The starting design is a 68-residue minibinder that lays one of its strands alongside a strand of its target, a response regulator from a Candidatus Competibacteraceae bacterium.

Target: MIYVIDDDVSIRKALQRLLQSAGLPVCIFPSGDALLATVVPVAADCLIVDMHGPDGTGLELQQRLLQMGVRAPVIFTTGFDSEETRSKARQAGAVAFFLKPVDGQALLDAINSALEQAAP

Starting binder: SSNAERFKAAAEELKREYPDEDIEIYEEEDGTVFVVLKKKELIVMLPPNASEEQLERAVAILEKVLAQ

The predicted pose of the binder on its target:
């Protein structure tokens, strides 16, 4: 299952269409709190998380997942690109990082790569 | 029927059970089904080749969110 966390309607629509084109099952949540109230991700899942900048809620979500022992790979997206933002994403253990608007094929390649490396 | 068709049927039942939740259900030409809980800002989408486990998890997510 692919979990998308983004509160922007246009981004949610674009990601839904992209993931549909790849035949991937997806759940799109408005926030990390909404996700975690419903689901505990497993290693076979992949999360696509809106980072909201260097100190954003996406980094908080990744920290919570790590504290819970969740091994699902996380891919960040952001509207704000800086070396600080990229460094914080890598330090949080994200498997990929994308500046919006996201290149659809590049995102699909990152998802497939993340799912292959997480597979037993 | 495909697990996407089974997902659509489950979502239609939920739509009748929760008429005030503004549940929208769409089926694409490729057999993909997506369900939108507009008031909860949730989208769940299953392709026609979805597994039984993916179907069960997708329905459980809808039910759990609607019960909140």
């Amino acid at each position: 299952m692919i979990y998308v966390i983004d509160d922007d309607v246009s981004i949610r629509k674009a990601l839904q269409r992209l993931l549909q084109s790849a035949g991937l099952p997806v759940c799109i949540f408005p926030s990390g709190d909404a996700l975690l109230a419903t689901v505990v991700p497993v290693a076979a899942d992949c999360l696509i998380v809106d980072m909201h900048g260097p100190d954003g809620t996406g980094l908080e979500l990744q920290q919570r997942l790590l504290q819970m022992g969740v091994r699902a790979p996380v891919i960040f997206t952001t509207g704000f690109d800086s070396e600080e933002t990229r460094s914080k994403a890598r330090q949080a253990g994200a498997v990929a990082f994308f500046l919006k608007p996201v290149d659809g094929q590049a995102l699909l390649d990152a998802i497939n790569s993340a799912l292959e490396q997480a597979a037993p | 029927s495909s697990n996407a068709e089974r997902f659509k049927a489950a979502a239609e039942e939920l739509k009748r059970e929760y008429p005030d939740e503004d549940i929208e259900i769409y089926e694409e030409e490729d057999g993909t089904v997506f369900v939108v809980l507009k008031k909860k800002e949730l989208i769940v989408m299953l392709p026609p080749n979805a597994s039984e486990e993916q179907l069960e998890r997708a329905v459980a997510i809808l039910e759990k969110v609607l019960a909140q």

The binder's third strand pairs through backbone hydrogen bonds from Ile43 and Met45 to target Ile28 and Val26, respectively. Its second helix covers target Thr38 and Val39 and supplies Arg57, which hydrogen-bonds to target Tyr3 and forms a salt bridge with target Asp45. All structures and binding outcomes here are predicted, and none is measured. Each mutant is compared with its parent, the best design so far.

## Glu41Trp/Gln68Phe

Glu41Trp/Gln68Phe is predicted to be affinity-reducing. In the parent, Glu41 rests against target Pro30 and makes a backbone hydrogen bond with target Arg12, while Gln68 only grazes the target. The mutant has no reliable pose, and the two mutations' effects cannot be separated.

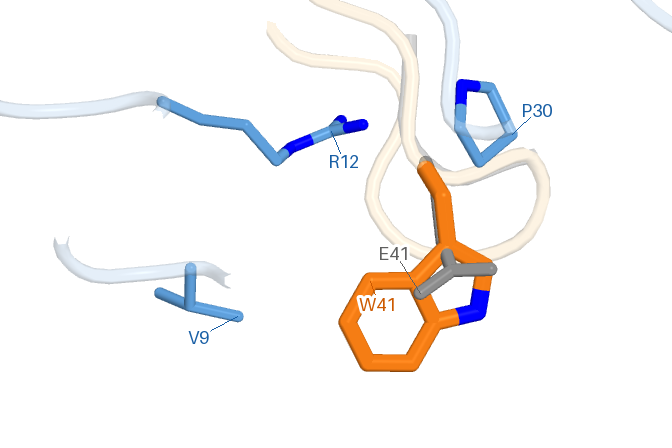
Glu41Trp overlaid on the parent's pose, with the old side chain gray, the new one orange, and target Val9, Arg12 and Pro30 blue. Here and below, any dashes link polar atoms that lie close in one sampled model; the discussion ignores those that don't recur across predictions.

## Pro47Arg

In modelled binding, the Pro47Arg mutant is impaired. Pro47, in the loop after the pairing strand, nestles against target Gly23, Leu24 and Pro25. The mutant cannot be placed confidently, but a compact, rigid ring plausibly suits this uncharged loop better than a long, charged chain.

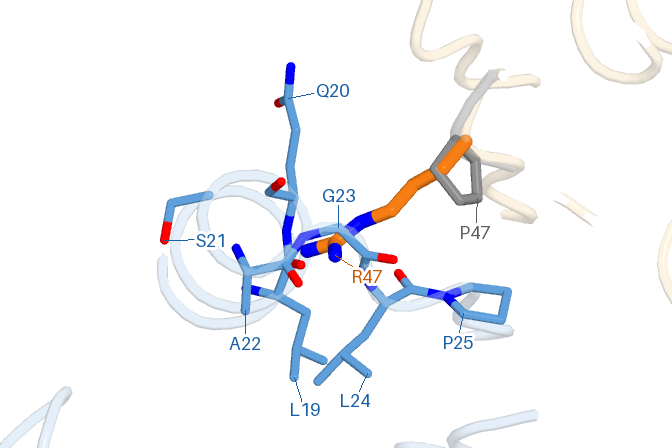
Pro47Arg on the parent's pose, beside target Gly23, Leu24 and Pro25.

## Val44His

For Val44His, predicted affinity is similar to the parent's. Histidine keeps valine's contact with target Cys27, reaches target Met1 and hydrogen-bonds to the backbone of target Val26, while Glu41 loses its bond to target Arg12. New contacts need not bring a net gain, and valine stays.

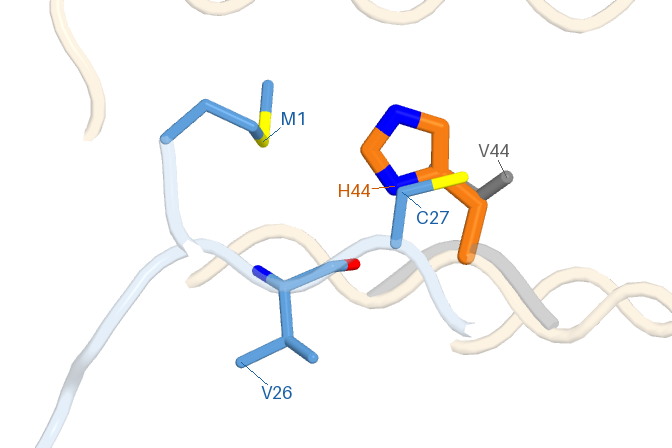
Val44His with target Met1, Val26 and Cys27.

## Val65Ala

The expectation is that Val65Ala strengthens binding greatly. Valine on the second helix presses against target Thr38, whereas alanine hardly reaches it, and Ile61 also loses contact with that threonine. Alanine may relieve crowding or simply favor the helix more than branched valine does. This mutant becomes the parent.

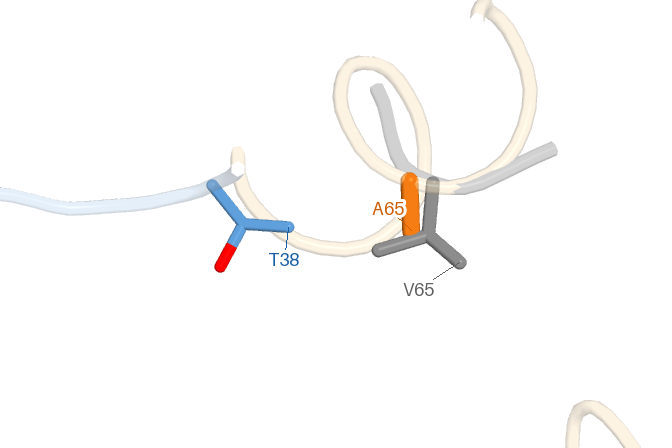
Val65Ala beside target Thr38.

## Leu42Trp/Gln68Arg

In short, the prediction for Leu42Trp/Gln68Arg is much worse. Leu42 on the pairing strand lies against target Phe29, and tryptophan spreads further onto target Pro30, Ala34 and Thr38. However, Glu41 loses target Pro30 and Ile61 loses target Tyr3. Position 68 remains peripheral, so the bulky ring is the likelier cause, though it is not tested alone.

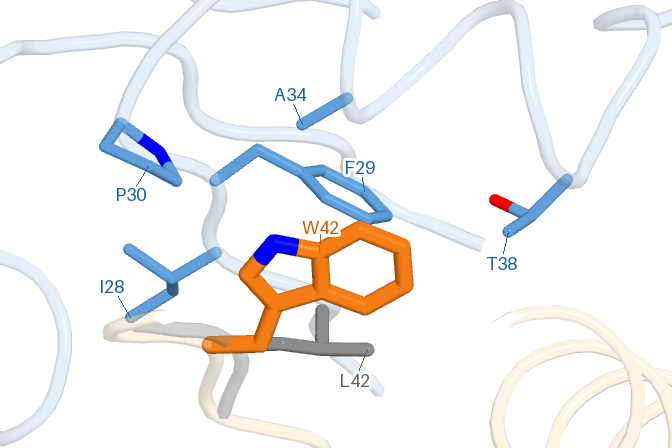
Leu42Trp among target Phe29, Pro30, Ala34 and Thr38.

## Glu41Gly/Met45Lys

Glu41Gly/Met45Lys is computed to be strongly affinity-reducing. In the current parent, Glu41 forms a salt bridge with target Arg12, and Met45 fits against target Leu19, Gln20 and Val26. Glycine removes the acid, while lysine brings charge to a largely nonpolar patch. Either could explain why no dependable pose emerges.

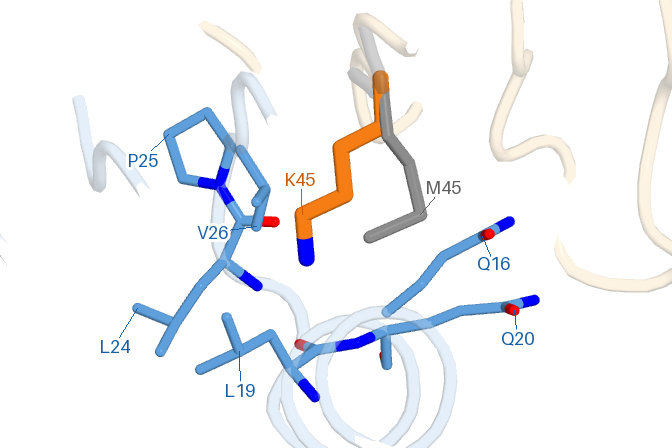
Met45Lys on the parent's pose, near target Leu19, Gln20 and Val26.

## Lys64Tyr

As for binding, the Lys64Tyr mutant is predicted to be severely impaired. Both side chains reach from the second helix to target Thr38, so the contacts do not explain the loss.

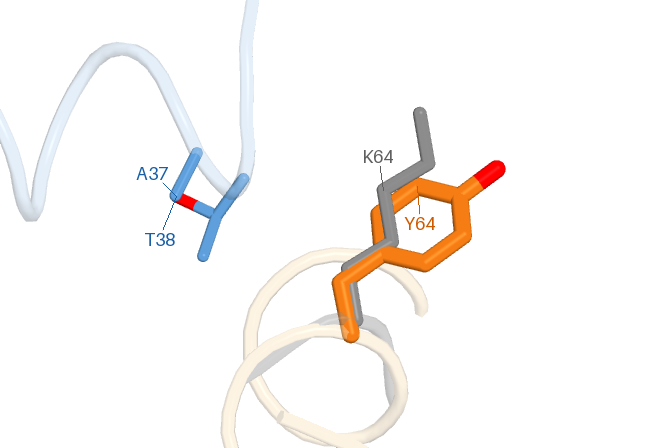
Lys64Tyr with target Ala37 and Thr38.

## Lys64Val

For Lys64Val, computed affinity is lower than the parent's. Valine also touches target Thr38, and Ile61 regains its contact there. With both an aromatic and a branched replacement faring worse, lysine's flexibility, charge or helix preference may be what matters.

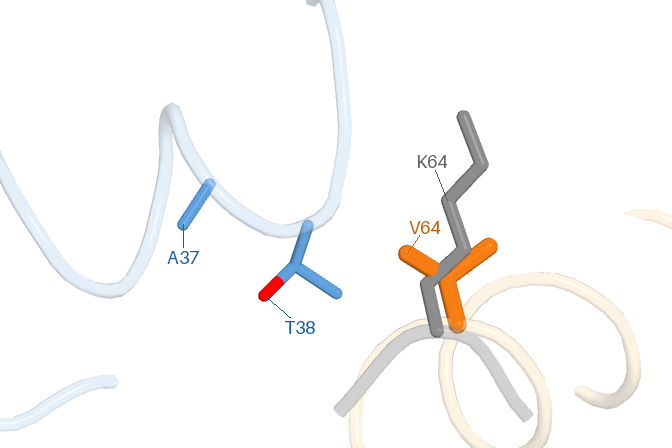
Lys64Val with target Ala37 and Thr38.

## Leu42Lys

Leu42Lys is expected to weaken binding sharply. Leucine offers a hydrophobic partner to target Phe29, and with lysine the binder finds no convincing placement. The likely cost is burying a charge beside that ring.

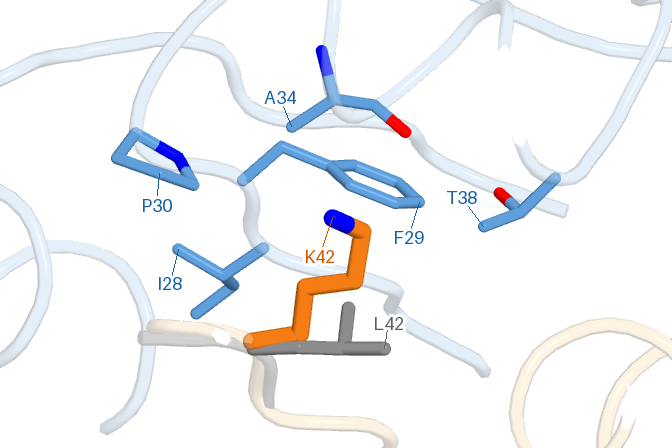
Leu42Lys on the parent's pose, near target Phe29 and Pro30.

## Glu28Tyr/Ile61Arg

Summed up briefly, Glu28Tyr/Ile61Arg is predicted to be far worse. Glu28 on the first strand only brushes target Gln20, but Ile61 sits among target Tyr3, Phe29 and Val39. Arginine probably disrupts this hydrophobic cluster, although the mutant gives no trustworthy pose and the tyrosine may contribute.

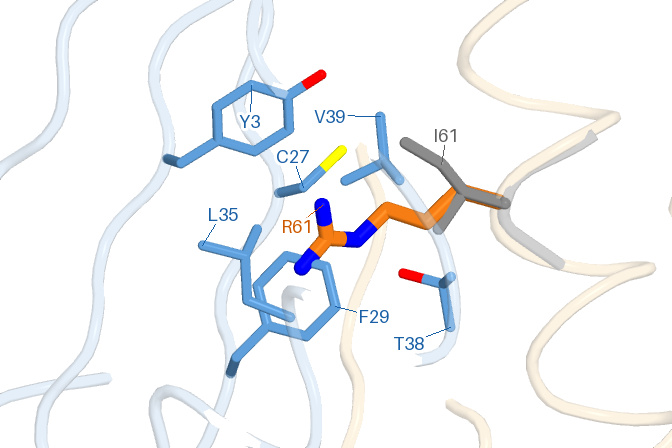
Ile61Arg on the parent's pose, among target Tyr3, Phe29 and Val39.

## Glu41Lys

The prediction labels Glu41Lys strongly affinity-reducing. The acid that pairs with target Arg12 becomes a base, and the binder's placement turns uncertain. Trading attraction for repulsion is the natural reading.

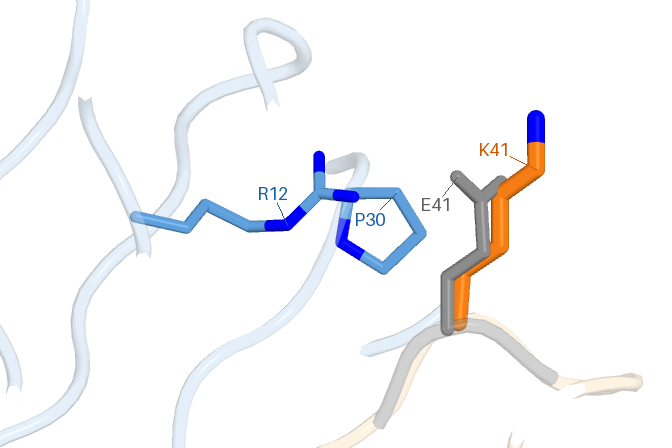
Glu41Lys on the parent's pose, with target Arg12 and Pro30.

## Glu41Arg

Modelled binding of the Glu41Arg mutant is badly impaired. Arginine likewise cannot replace the salt bridge to target Arg12, and again no reliable pose results. The agreement between two basic residues supports the charge argument.

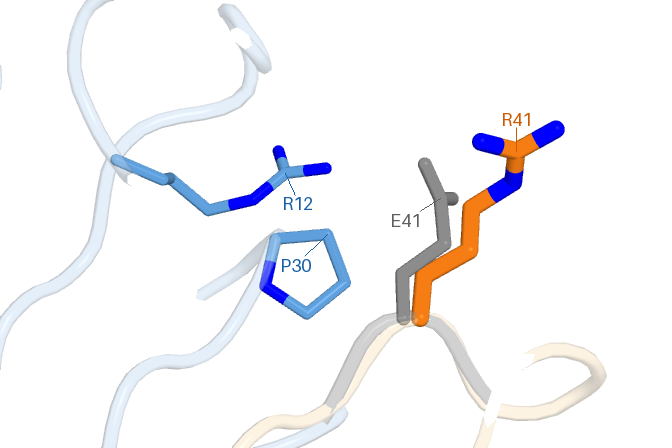
Glu41Arg on the parent's pose, with target Arg12 and Pro30.

## Leu42Ile/Val44Tyr

For Leu42Ile/Val44Tyr, predicted affinity is far below the parent's. Position 42 still meets target Phe29 and position 44 still meets target Cys27, so the contacts offer no explanation. Altered branching at the first or added bulk at the second could spoil the fit.

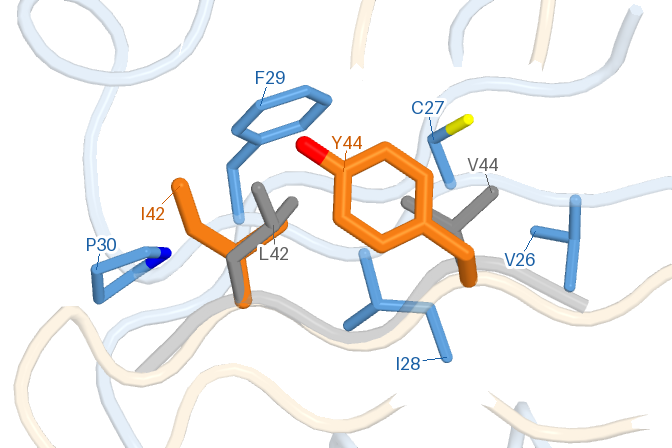
Leu42Ile/Val44Tyr along target Val26 to Pro30.

## Glu28Val/Ile43Arg

The expectation is that Glu28Val/Ile43Arg leaves binding about unchanged. Position 28 still skims target Gln20. Arg43 keeps isoleucine's backbone pairing and packing with target Ile28 and adds a hydrogen bond to target Gln16, but it approaches the like charge of target Lys13, and Ile61 loses target Tyr3. Gains and costs may cancel, and neither mutation is kept.

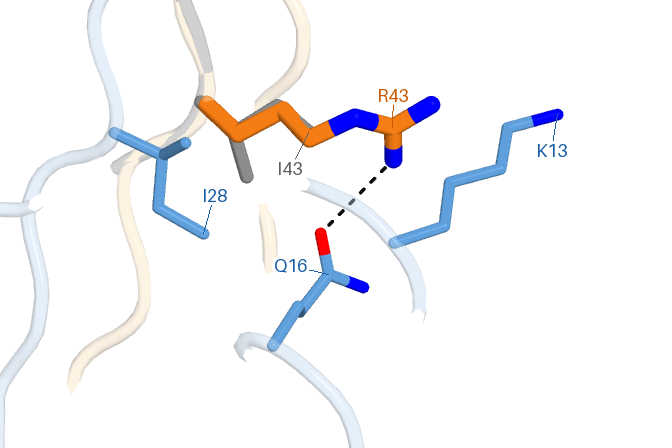
Ile43Arg with target Lys13, Gln16 and Ile28.

## Glu28Ser

In a word, the prediction for Glu28Ser is neutral. Serine, like glutamate, scarcely meets target Gln20, and Thr32 loses its contact with that residue. This edge of the interface seems to contribute little, and the parent stands.

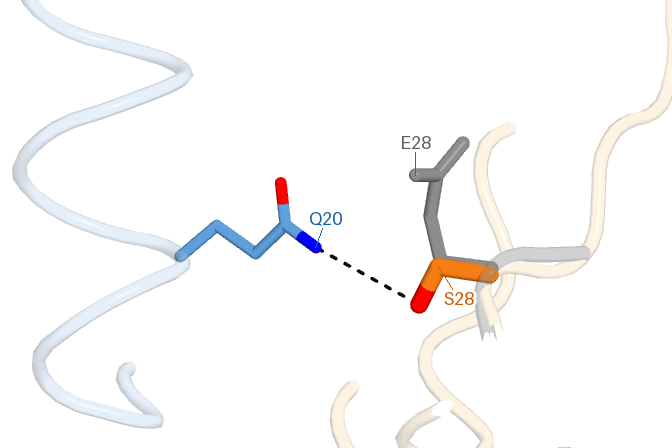
Glu28Ser near target Gln20.

## Phe7Leu

Phe7Leu is computed to be affinity-enhancing. Neither side chain at this first-helix position makes lasting contact with the target, though Ile61 regains target Thr38. The effect is presumably indirect, perhaps through the binder's own packing. Leu7 joins Ala65 in the parent.

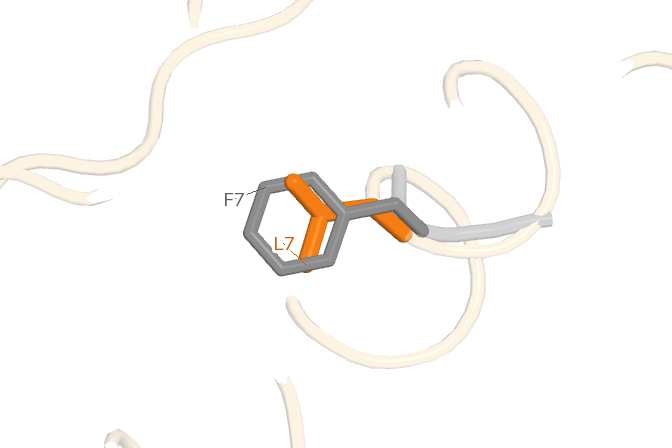
Phe7Leu, with no target residue near enough to draw.

## Glu41Trp

In predicted binding, the Glu41Trp single mutant is heavily impaired. Tryptophan lies against target Val9 and Pro30 and has a backbone hydrogen bond with target Arg12, but the salt bridge is gone. Extra nonpolar surface apparently cannot replace the charge pair.

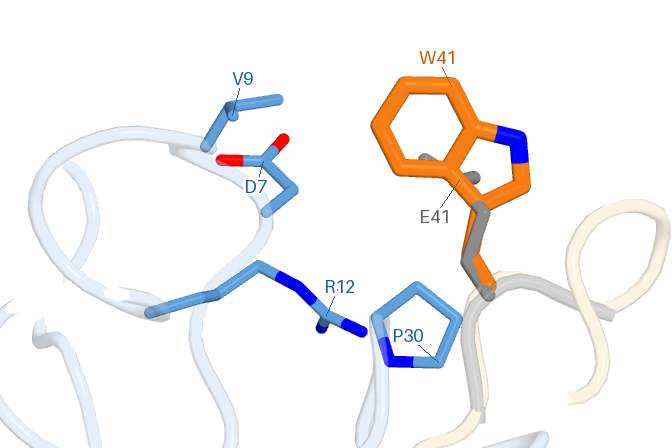
Glu41Trp with target Asp7, Val9, Arg12 and Pro30.

## Asn3Met/Val36Glu

For Asn3Met/Val36Glu, predicted affinity is higher than the parent's. Position 3 on the first helix has no steady target contact before or after. On the second strand, Glu36 just reaches target Lys13, which valine does not, while Thr32 loses target Gln20. Weak charge attraction or a steadier helix could help, but neither mutation is tested alone. Both are kept.

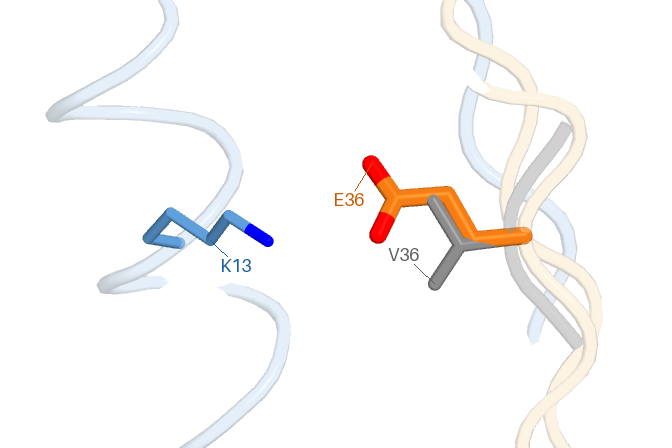
Val36Glu near target Lys13.

## What this target wants

The best design is Asn3Met/Phe7Leu/Val36Glu/Val65Ala. Its interface is confidently modelled, and it is predicted to bind far better than the starting design.

Final binder: SSMAERLKAAAEELKREYPDEDIEIYEEEDGTVFVELKKKELIVMLPPNASEEQLERAVAILEKALAQ

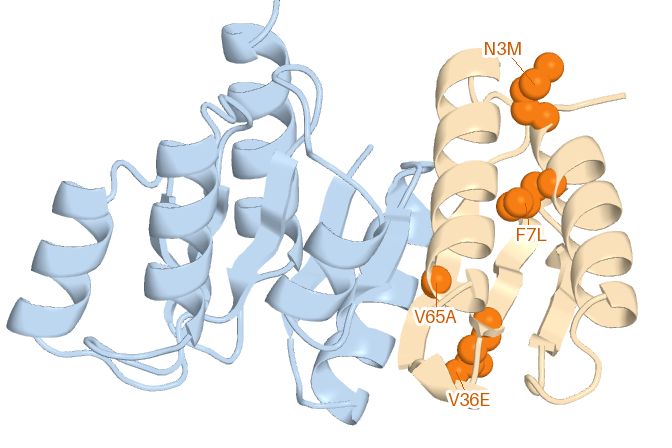
The final complex, with the target pale blue, the binder pale orange and the mutated side chains as orange spheres.

The predictions favor a binder strand that pairs with target Val26 and Ile28. Along it, they prefer glutamate at 41 for target Arg12 and leucine at 42 for target Phe29, followed by proline at 47 against the target loop. Nonpolar Met45 and Ile61 also appear to carry the interface, although that evidence comes from contacts and double mutants. Arg57 retains its polar contacts but is never varied. Position 43 seems to tolerate arginine, and position 44 histidine.

Near target Thr38, the favored pair is a flexible lysine at 64 and a small alanine at 65. Positions outside the main interface, such as 7, can also help. The predictions argue against positive charge at 41, 42 or 47, probably also at 45 and 61, and against adding large aromatic rings at the interface merely to cover more surface.